Nanobody design against the Pam3 gp18 domain-containing protein

Target sequence: MIRIPLQTLPNQEFSIVLDGQNCVINLRQMGGFLYLTLTADEVKICDSHVCRTMSPIPVWNTPDFAGRLFFLDSGGKSASPQYDALGDRFTLNYATEEEWRALTA

Starting nanobody: EVQLVESGGGLVQPGGSLRLSCAASGVTSDIPLQGWFRQAPGKGREFVATHPNLFGYLRTNYADSVKGRFTISRDNAGNSVYLQMNSLRAEDTAVYYCLFLGWRDYPGSGSSDYWGQGTQVTVSS

Structure prediction before any mutation:
């Protein structure tokens, strides 16, 4: 699995290669919610998905994205990810579909 | 490099018990998942039990065929994982493999799943 480095910013966008796919991840804080947009190989996988801890992104397996993104709260409190603790308390992680199935068996 | 060594396999009668151990060396970071898989002769590798270590979000999982009979556990340091096998049956006969699923340093740095060499469990009268 991969821990994706994040900046502690209310808005950020970056490119990353995940399992051979060229992905663009956009994170945007709006009020009390963090939203994620994922594009993989120029295909939009999700648009403004509300981020929760241990919630898979995408929710369902798709041939257009090989795996799942998911947030963790390293404080163990199942709090919703917030911009002011990204990359520290709140980590964004990537699992391949095989890794995700092993985690959630 | 992470290396895993299983032990505790052997020959046991039906209804007996065994305790498998998996010792890791070269572990340099936290391990988000540890588990046990098995492979019977002429069959694919199958899931037995998993112990996720993701801040309590996920719980231990068991294959239906072993639920209530097998218990996965680990030491506090996370360098060893165990499988307590009770009420053993002939169909539990297999090579048992431990799995550590770790973190990759880079997206392209290859796999972070580590497997042991396996330990044979034979349940026979």
């Amino acid at each position: 699995m991969i821990r994706i480095p994040l900046q502690t910013l209310p808005n950020q966008e970056f490119s990353i290669v995940l399992d051979g796919q060229n992905c663009v991840i956009n994170l945007r804080q709006m009020g009390g919610f963090l939203y994620l947009t994922l594009t993989a190989d120029e295909v939009k996988i999700c648009d403004s998905h509300v981020c929760r801890t241990m919630s898979p992104i995408p929710v369902w397996n798709t041939p257009d994205f090989a795996g799942r993104l998911f947030f963790l709260d390293s404080g163990g409190k199942s709090a919703s990810p917030q911009y002011d603790a990204l990359g520290d308390r709140f980590t964004l992680n990537y699992a391949t579909e095989e890794e995700w199935r092993a985690l959630t068996a | 490099e992470v290396q895993l060594v299983e032990s505790g396999g052997g020959l046991v009668q039906p209804g007996g018990s065994l305790r498998l151990s998996c010792a890791a060396s070269g572990v340099t970071s936290d391990i988000p998942l540890q588990g046990w898989f098995r492979q019977a002769p002429g069959k694919g590798r199958e899931f037995v039990a998993t112990h996720p270590n993701l801040f309590g979000y996920l719980r231990t999982n068991y294959a239906d065929s072993v639920k209530g009979r097998f218990t996965i556990s680990r030491d506090n340091a996370g360098n060893s994982v165990y499988l307590q096998m009770n009420s053993l049956r002939a169909e539990d006969t297999a090579v048992y493999y431990c799995l550590f699923l770790g973190w990759r340093d880079y997206p392209g740095s290859g796999s972070s799943d580590y497997w042991g060499q396996g330990t044979q469990v034979t349940v026979s009268s």

The target was a cyanophage baseplate Pam3 plug gp18 domain-containing protein from Sutterella, possibly just one domain of it. Every structure and binding verdict here came from computation, and none from experiment. Numbering runs sequentially along each chain, with no antibody scheme.

The starting design met the target in three areas. At the target's N-terminal strand, M1 to R3, the binder's G102 and R104 made backbone hydrogen bonds, W103 lay alongside, and D30 formed a salt bridge. The binder's CDR2 residues L54, F55, Y57 and L58 covered a patch around the target's M54, L72 and S78. The binder's L33 and L101 leaned on the target's C-terminal helix, around E99, A102 and L103.

Each candidate carried swaps in the parent sequence, meaning the best binder up to that point. Swaps were carried forward only if the candidate ranked better.

L101P ranked worse than the starting design. The CDR3 leucine had rested against the target's E99, while proline found no lasting partner. The binder's F47, T50 and N61 gained contacts with the helix, but its L33 and L54 lost some there. Proline restricts the backbone, which may have been awkward right beside the hydrogen-bonding G102.

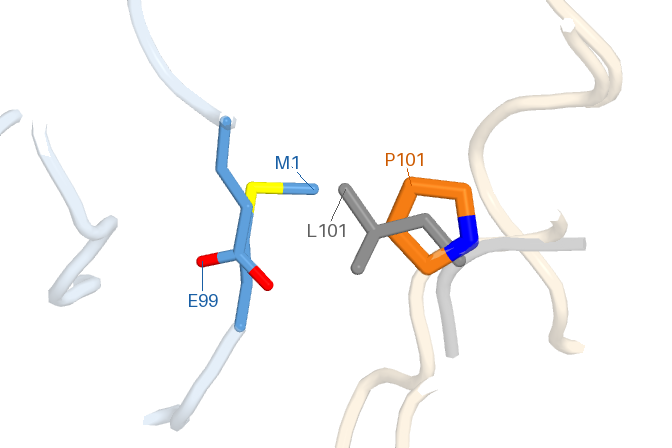
L101P near the target's M1 and E99, with the old side chain in gray, the new one in orange and target residues in blue. Only one of the repeated predictions is pictured each time, with dashes for its possible hydrogen bonds; the text follows the consensus of the predictions, so the two can differ.

T50L+Y106F sent computed binding sharply down. The binder's T50, in CDR2, had only grazed the target's A102, and its Y106, in CDR3, had only grazed I2. The candidate could not be placed reliably on the target. Both swaps removed a hydroxyl, but such faint starting contacts did not explain so large a loss.

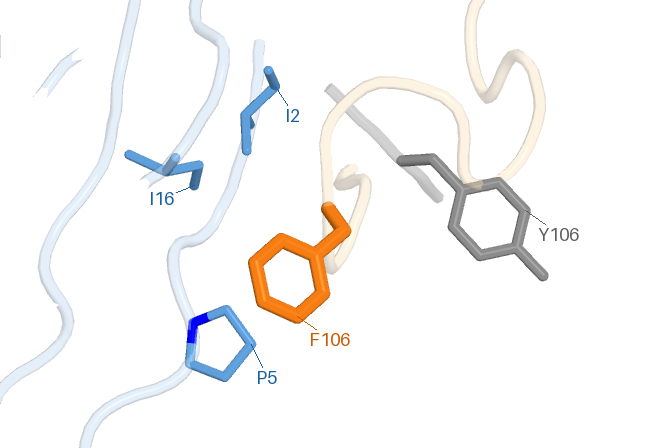
Y106F with the target's I2, P5 and I16.

L101F was predicted to be harmless, with no real gain. Phenylalanine kept the contact with the target's E99 and also reached A102, while the binder's S112 lost its hydrogen bond to the target's M1. The position apparently had room for a larger hydrophobic group.

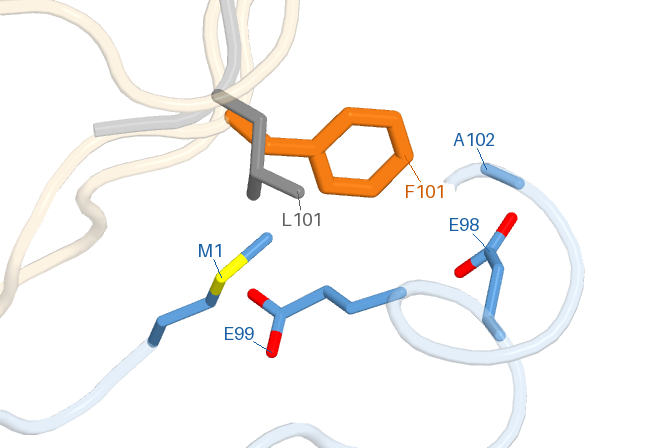
L101F among the target's M1, E98, E99 and A102.

L33E+Y57D ranked far worse. In CDR1, L33 had touched the target's A102 and L103. In CDR2, Y57 had spread across the target's T53, M54, L72 and S78 and hydrogen-bonded to the backbone of D73 and S78. No dependable complex emerged. Both swaps put a negative charge against largely nonpolar surface, where shedding water is costly, so either could have been responsible.

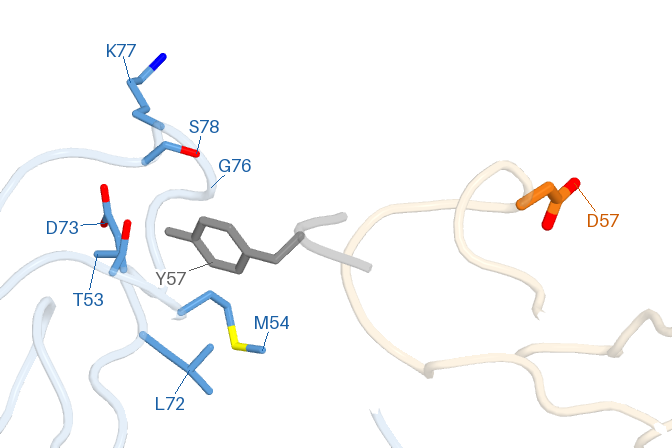
Y57D laid onto the parent's pose, near the target's T53, M54, L72, D73 and S78.

With P52G+Y57D, computed binding fell steeply, and the binding mode was again uncertain. The binder's P52 had only brushed the target's L103, but glycine could have loosened CDR2. Aspartate, meanwhile, lacked both the ring and the reach of Y57. Its presence in both of these candidates made it a suspect, though it was never tested alone.

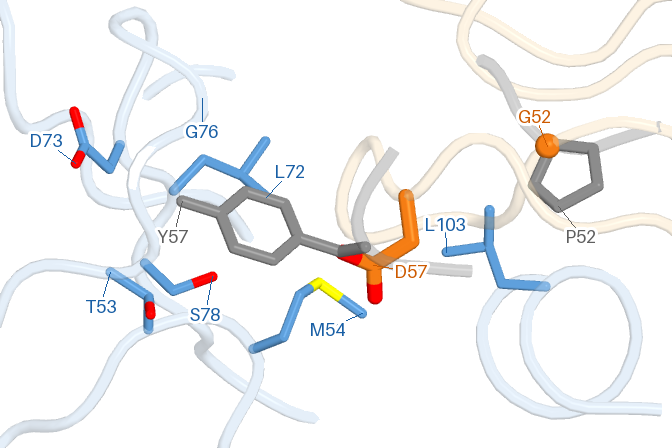
P52G+Y57D laid onto the parent's pose, with the target's M54, L72, S78 and L103.

F55H+R104Y was predicted to be very harmful. The binder's F55 had lain against the target's L72 and S74, and its R104 had touched I2 while bonding to the M1 backbone. The model gave no trustworthy arrangement for the candidate. Histidine, being more polar than phenylalanine, may have suited the target's leucine poorly, but this pair alone could not separate the swaps.

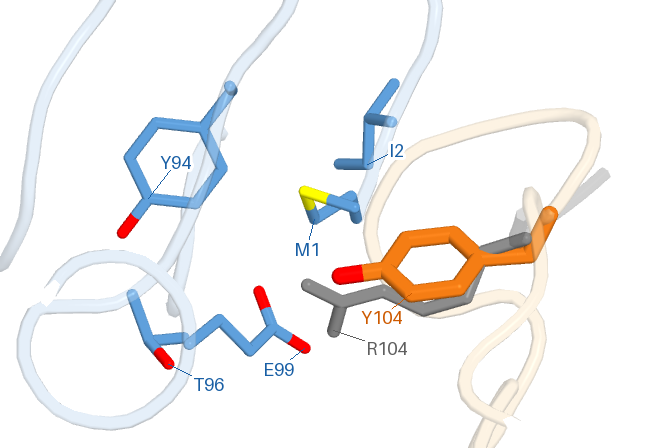
R104Y, from the paired swap, near the target's M1, I2, Y94, T96 and E99.

R104Y on its own ranked worse. Tyrosine kept the backbone hydrogen bond to the target's M1 and added one to R3, but lost the contact with I2. A flexible, positively charged side chain perhaps suited this spot better than a ring. The drop was smaller than that of the pair, suggesting that F55H had added to the damage.

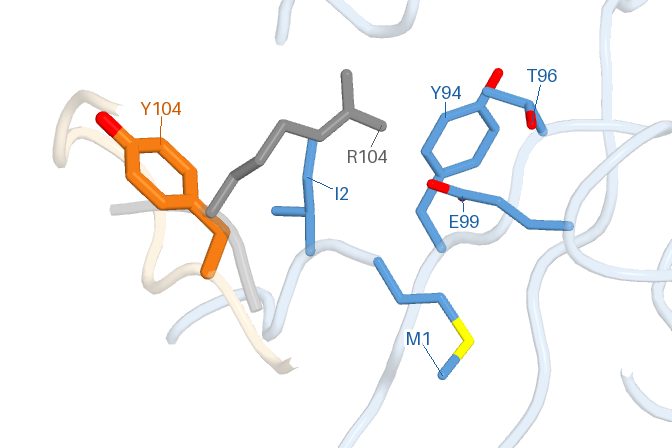
R104Y alone, with the target's M1, I2, Y94, T96 and E99.

Computed binding went down with Y57M+S112G. Methionine touched the target's M54 and L103, which the binder's L58 now no longer reached, and it gave up tyrosine's hydrogen bonds and wider coverage. In CDR3, glycine could not replace the hydrogen bond from S112 to the target's M1 backbone. New contacts from the binder's T50, F55 and N61 evidently did not compensate, and the cost could not be assigned to either swap.

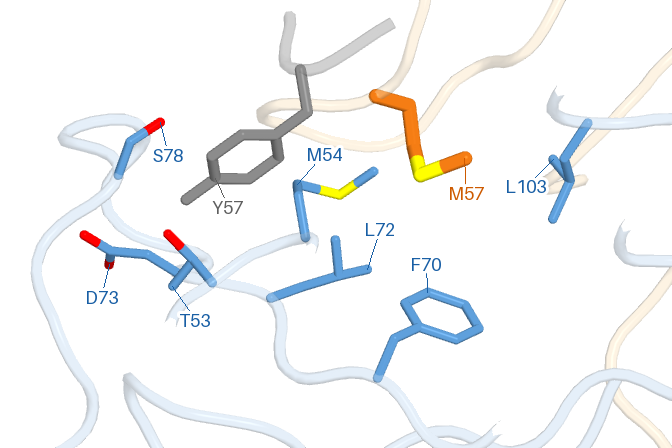
Y57M beside the target's T53, M54, L72, D73, S78 and L103.

L54S+Y57P ranked far worse than the parent sequence. The binder's L54 had bridged the target's L72 and L103, a hydrophobic role for which serine is small and polar. Proline removed the neighboring tyrosine ring at the same time. Together they may have stripped too much nonpolar surface from CDR2, although there was no reliable structure in which to check this.

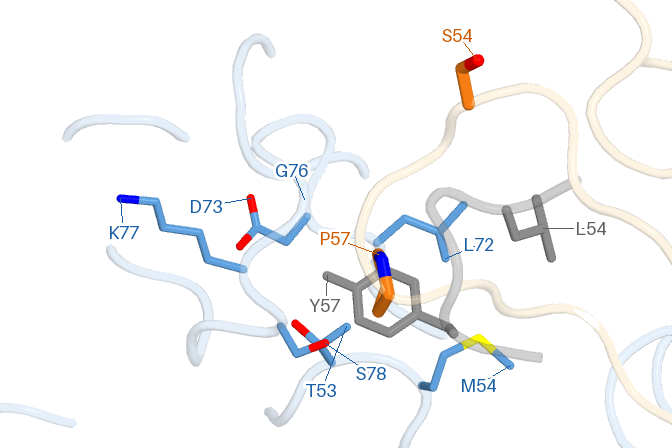
L54S+Y57P with the target's T53, M54, L72, D73 and S78.

For Y106F+P107L, computed binding dropped a long way, and the candidate's position on the target was unresolved. The binder's P107 had sat against the target's I2 and I16, and Y106 had been at the fringe of I2. Both swaps kept nonpolar character, so a change in CDR3 shape was a possible cause. Y106F had now featured in two heavy losses, each time with a partner.

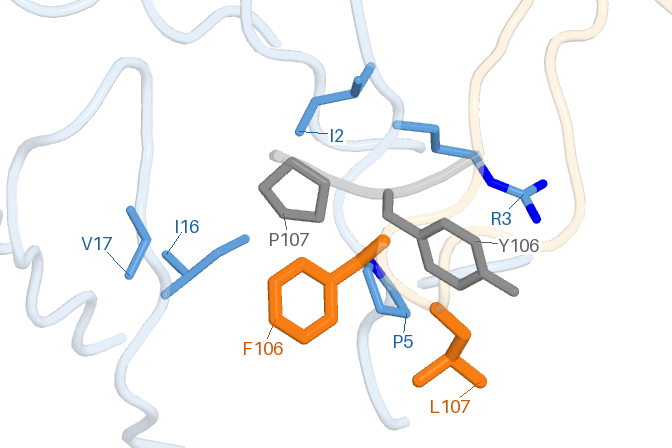
Y106F+P107L near the target's I2, R3, P5, I16 and V17.

P107S was predicted to be helpful and entered the parent sequence. Serine gave up proline's contacts with the target's I2 and I16 and made no lasting ones of its own. Elsewhere, the binder's R104 gained a salt bridge to the target's D19 and its T50 a hydrogen bond to the A102 backbone, while S112 lost its bond to M1. The benefit therefore seemed indirect, perhaps from a freer CDR3 settling differently.

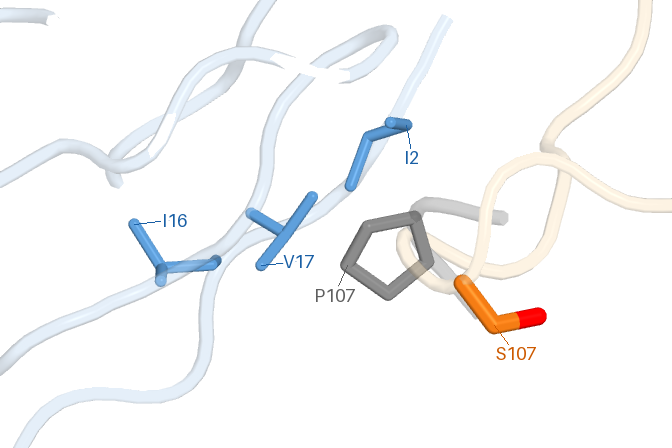
P107S beside the target's I2, I16 and V17.

Y57P left computed binding about level. In the new parent sequence, Y57 touched only the target's M54, and proline kept that contact while the binder's L54 picked up the target's F70. Tyrosine was thus dispensable in this setting. That cast suspicion on L54S in the earlier pair, although the parent sequences differed.

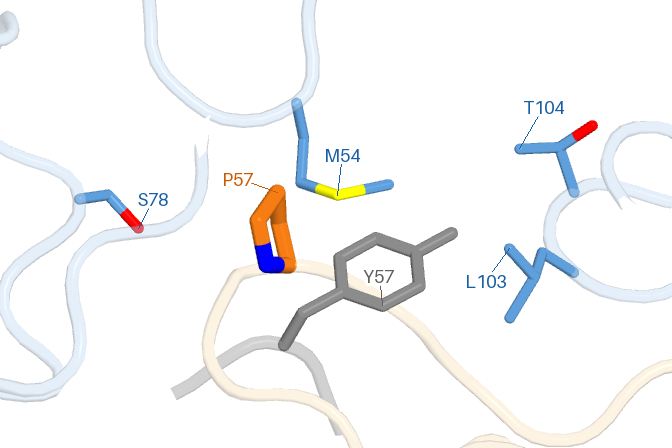
Y57P with the target's M54, S78, L103 and T104.

P32I+S107P ranked better and became the parent sequence. Isoleucine in CDR1 touched the target's M1, as proline had, and the restored P107 made no persistent contact. The binder's F37 and T50 settled against the target's A102 and its F55 against D73, while its L54 and W103 lost contacts. Because S107P undid the earlier swap, this candidate differed from the start only by P32I, which isolated that swap as a predicted gain. A branched hydrophobic side chain may have fitted the methionine better, or removing proline may have relaxed CDR1.

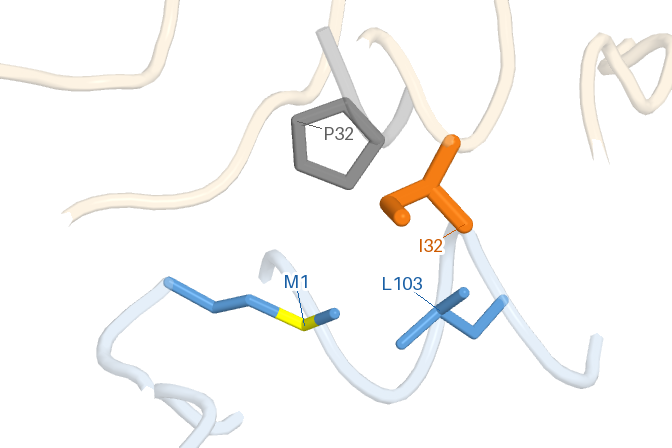
P32I next to the target's M1 and L103.

L101F, applied to this parent sequence, ranked neither better nor worse. Leucine had touched the target's E99 and L103, whereas phenylalanine touched M1, E99 and A102. As before, the ring seemed to offer an equivalent way of covering the helix.

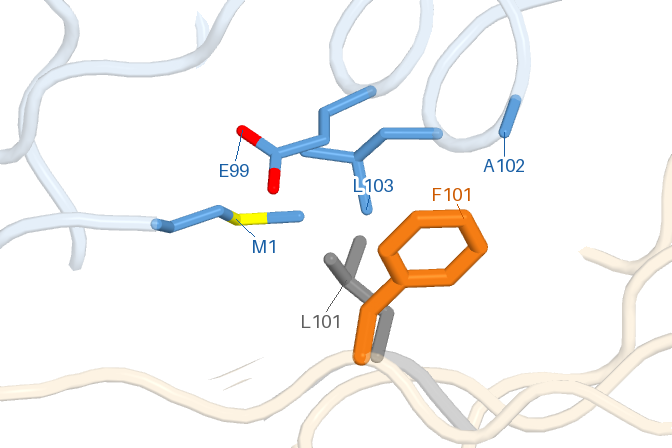
L101F in the I32 background, with the target's M1, E99, A102 and L103.

R104K was predicted to be harmless and brought no advantage. Lysine preserved the backbone hydrogen bonds that arginine made to the target's M1 and R3. Since tyrosine had also made those bonds yet ranked worse, the flexibility or charge shared by arginine and lysine probably mattered too.

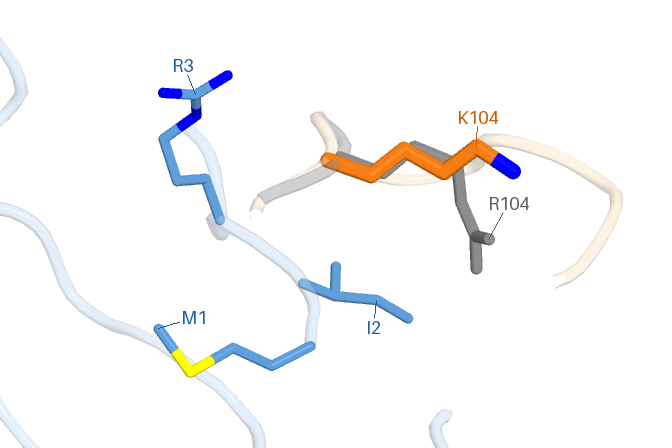
R104K along the target's M1, I2 and R3.

G102V+W103F drove computed binding far down. Valine lost the backbone hydrogen bond from G102 to the target's M1. Phenylalanine still lay against the target's M1, R3 and L72 and reached F70, but it touched N93 without tryptophan's hydrogen bond. The binder's L33 and F37 also came away from the helix. A branched side chain may not have fitted where glycine approached the strand so closely, though neither swap was tested separately.

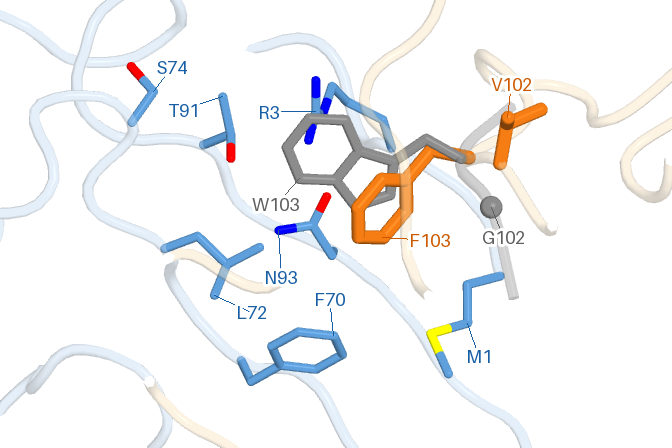
G102V+W103F among the target's M1, R3, F70, L72 and N93.

Computed binding went up with W103L, which joined the parent sequence. Tryptophan had touched the target's M1, R3 and L72 and hydrogen-bonded to N93. Leucine gave up L72 and that bond, but nestled against M1, I2, R3 and N93. The gain came despite lost contacts from the binder's T50 and F55, suggesting that a compact hydrophobic group fitted the strand better. It also made G102V the likelier source of the preceding loss, since tryptophan was not required.

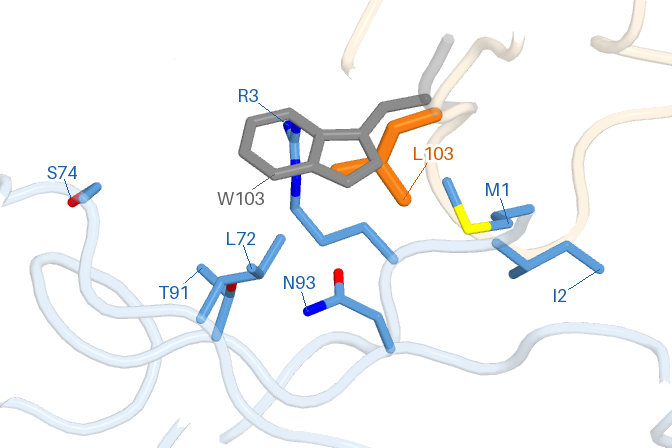
W103L with the target's M1, I2, R3, L72 and N93.

L103E, at that same binder position, was predicted to be harmful. Glutamate kept touching the target's M1 and R3 but lost I2 and N93, and it formed no salt bridge with R3. The binder's Y106 also left the target's P5, and a new salt bridge from the binder's R45 to the target's E98 did not make up the difference. A carboxylate probably suited this snug position less well than a hydrocarbon.

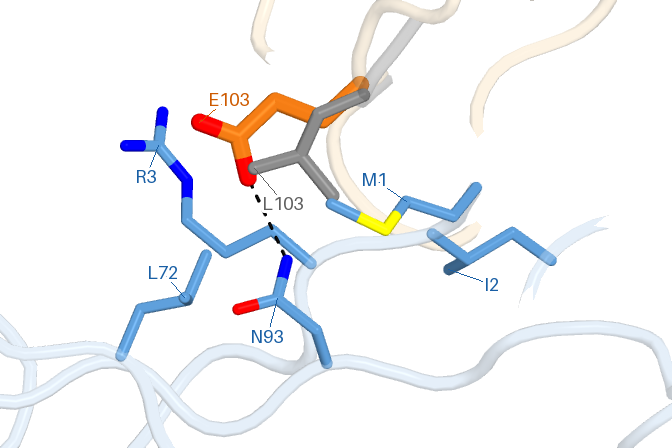
L103E against the target's M1, I2, R3, L72 and N93.

The best design overall carried P32I+W103L. It ranked far better than the start, and its interface was predicted with confidence.

Final nanobody: EVQLVESGGGLVQPGGSLRLSCAASGVTSDIILQGWFRQAPGKGREFVATHPNLFGYLRTNYADSVKGRFTISRDNAGNSVYLQMNSLRAEDTAVYYCLFLGLRDYPGSGSSDYWGQGTQVTVSS

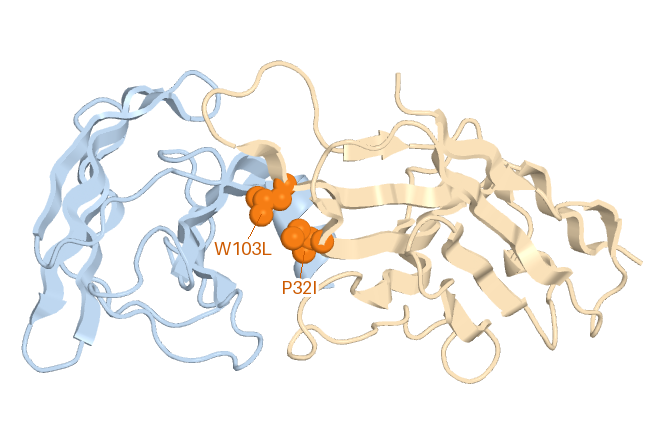
The whole final complex, with the target in pale blue, the binder in pale orange and the side chains that differ from the start as orange spheres.

Taken together, the predictions favored a binder that gripped the target's N-terminal strand. In the final model, the binder's G102 and R104 paired with that backbone, and its D30 and D105 formed salt bridges with the target's R3. The binder's Y106 lay across the target's I2, P5 and I16 and hydrogen-bonded to R3 and V17. The preferred binder side chains here were isoleucine at 32, leucine at 103 and arginine or lysine at 104, with glycine at 102 and tyrosine at 106 safest left in place.

Beyond the strand, the predictions favored hydrophobic cover. Leucine or phenylalanine at binder position 101, together with L33, suited the target's helix. The binder's F55, Y57 and L58 covered the patch around the target's M54 and L72, although position 57 accepted proline in one background.

The binder swaps that the predictions most clearly disfavored were proline at 101, glutamate at 103 and tyrosine at 104. On the weaker evidence of paired swaps, they also argued against acids at 33 and 57, more polar residues at 54 and 55, bulk at 102 and loss of the hydroxyl at 106.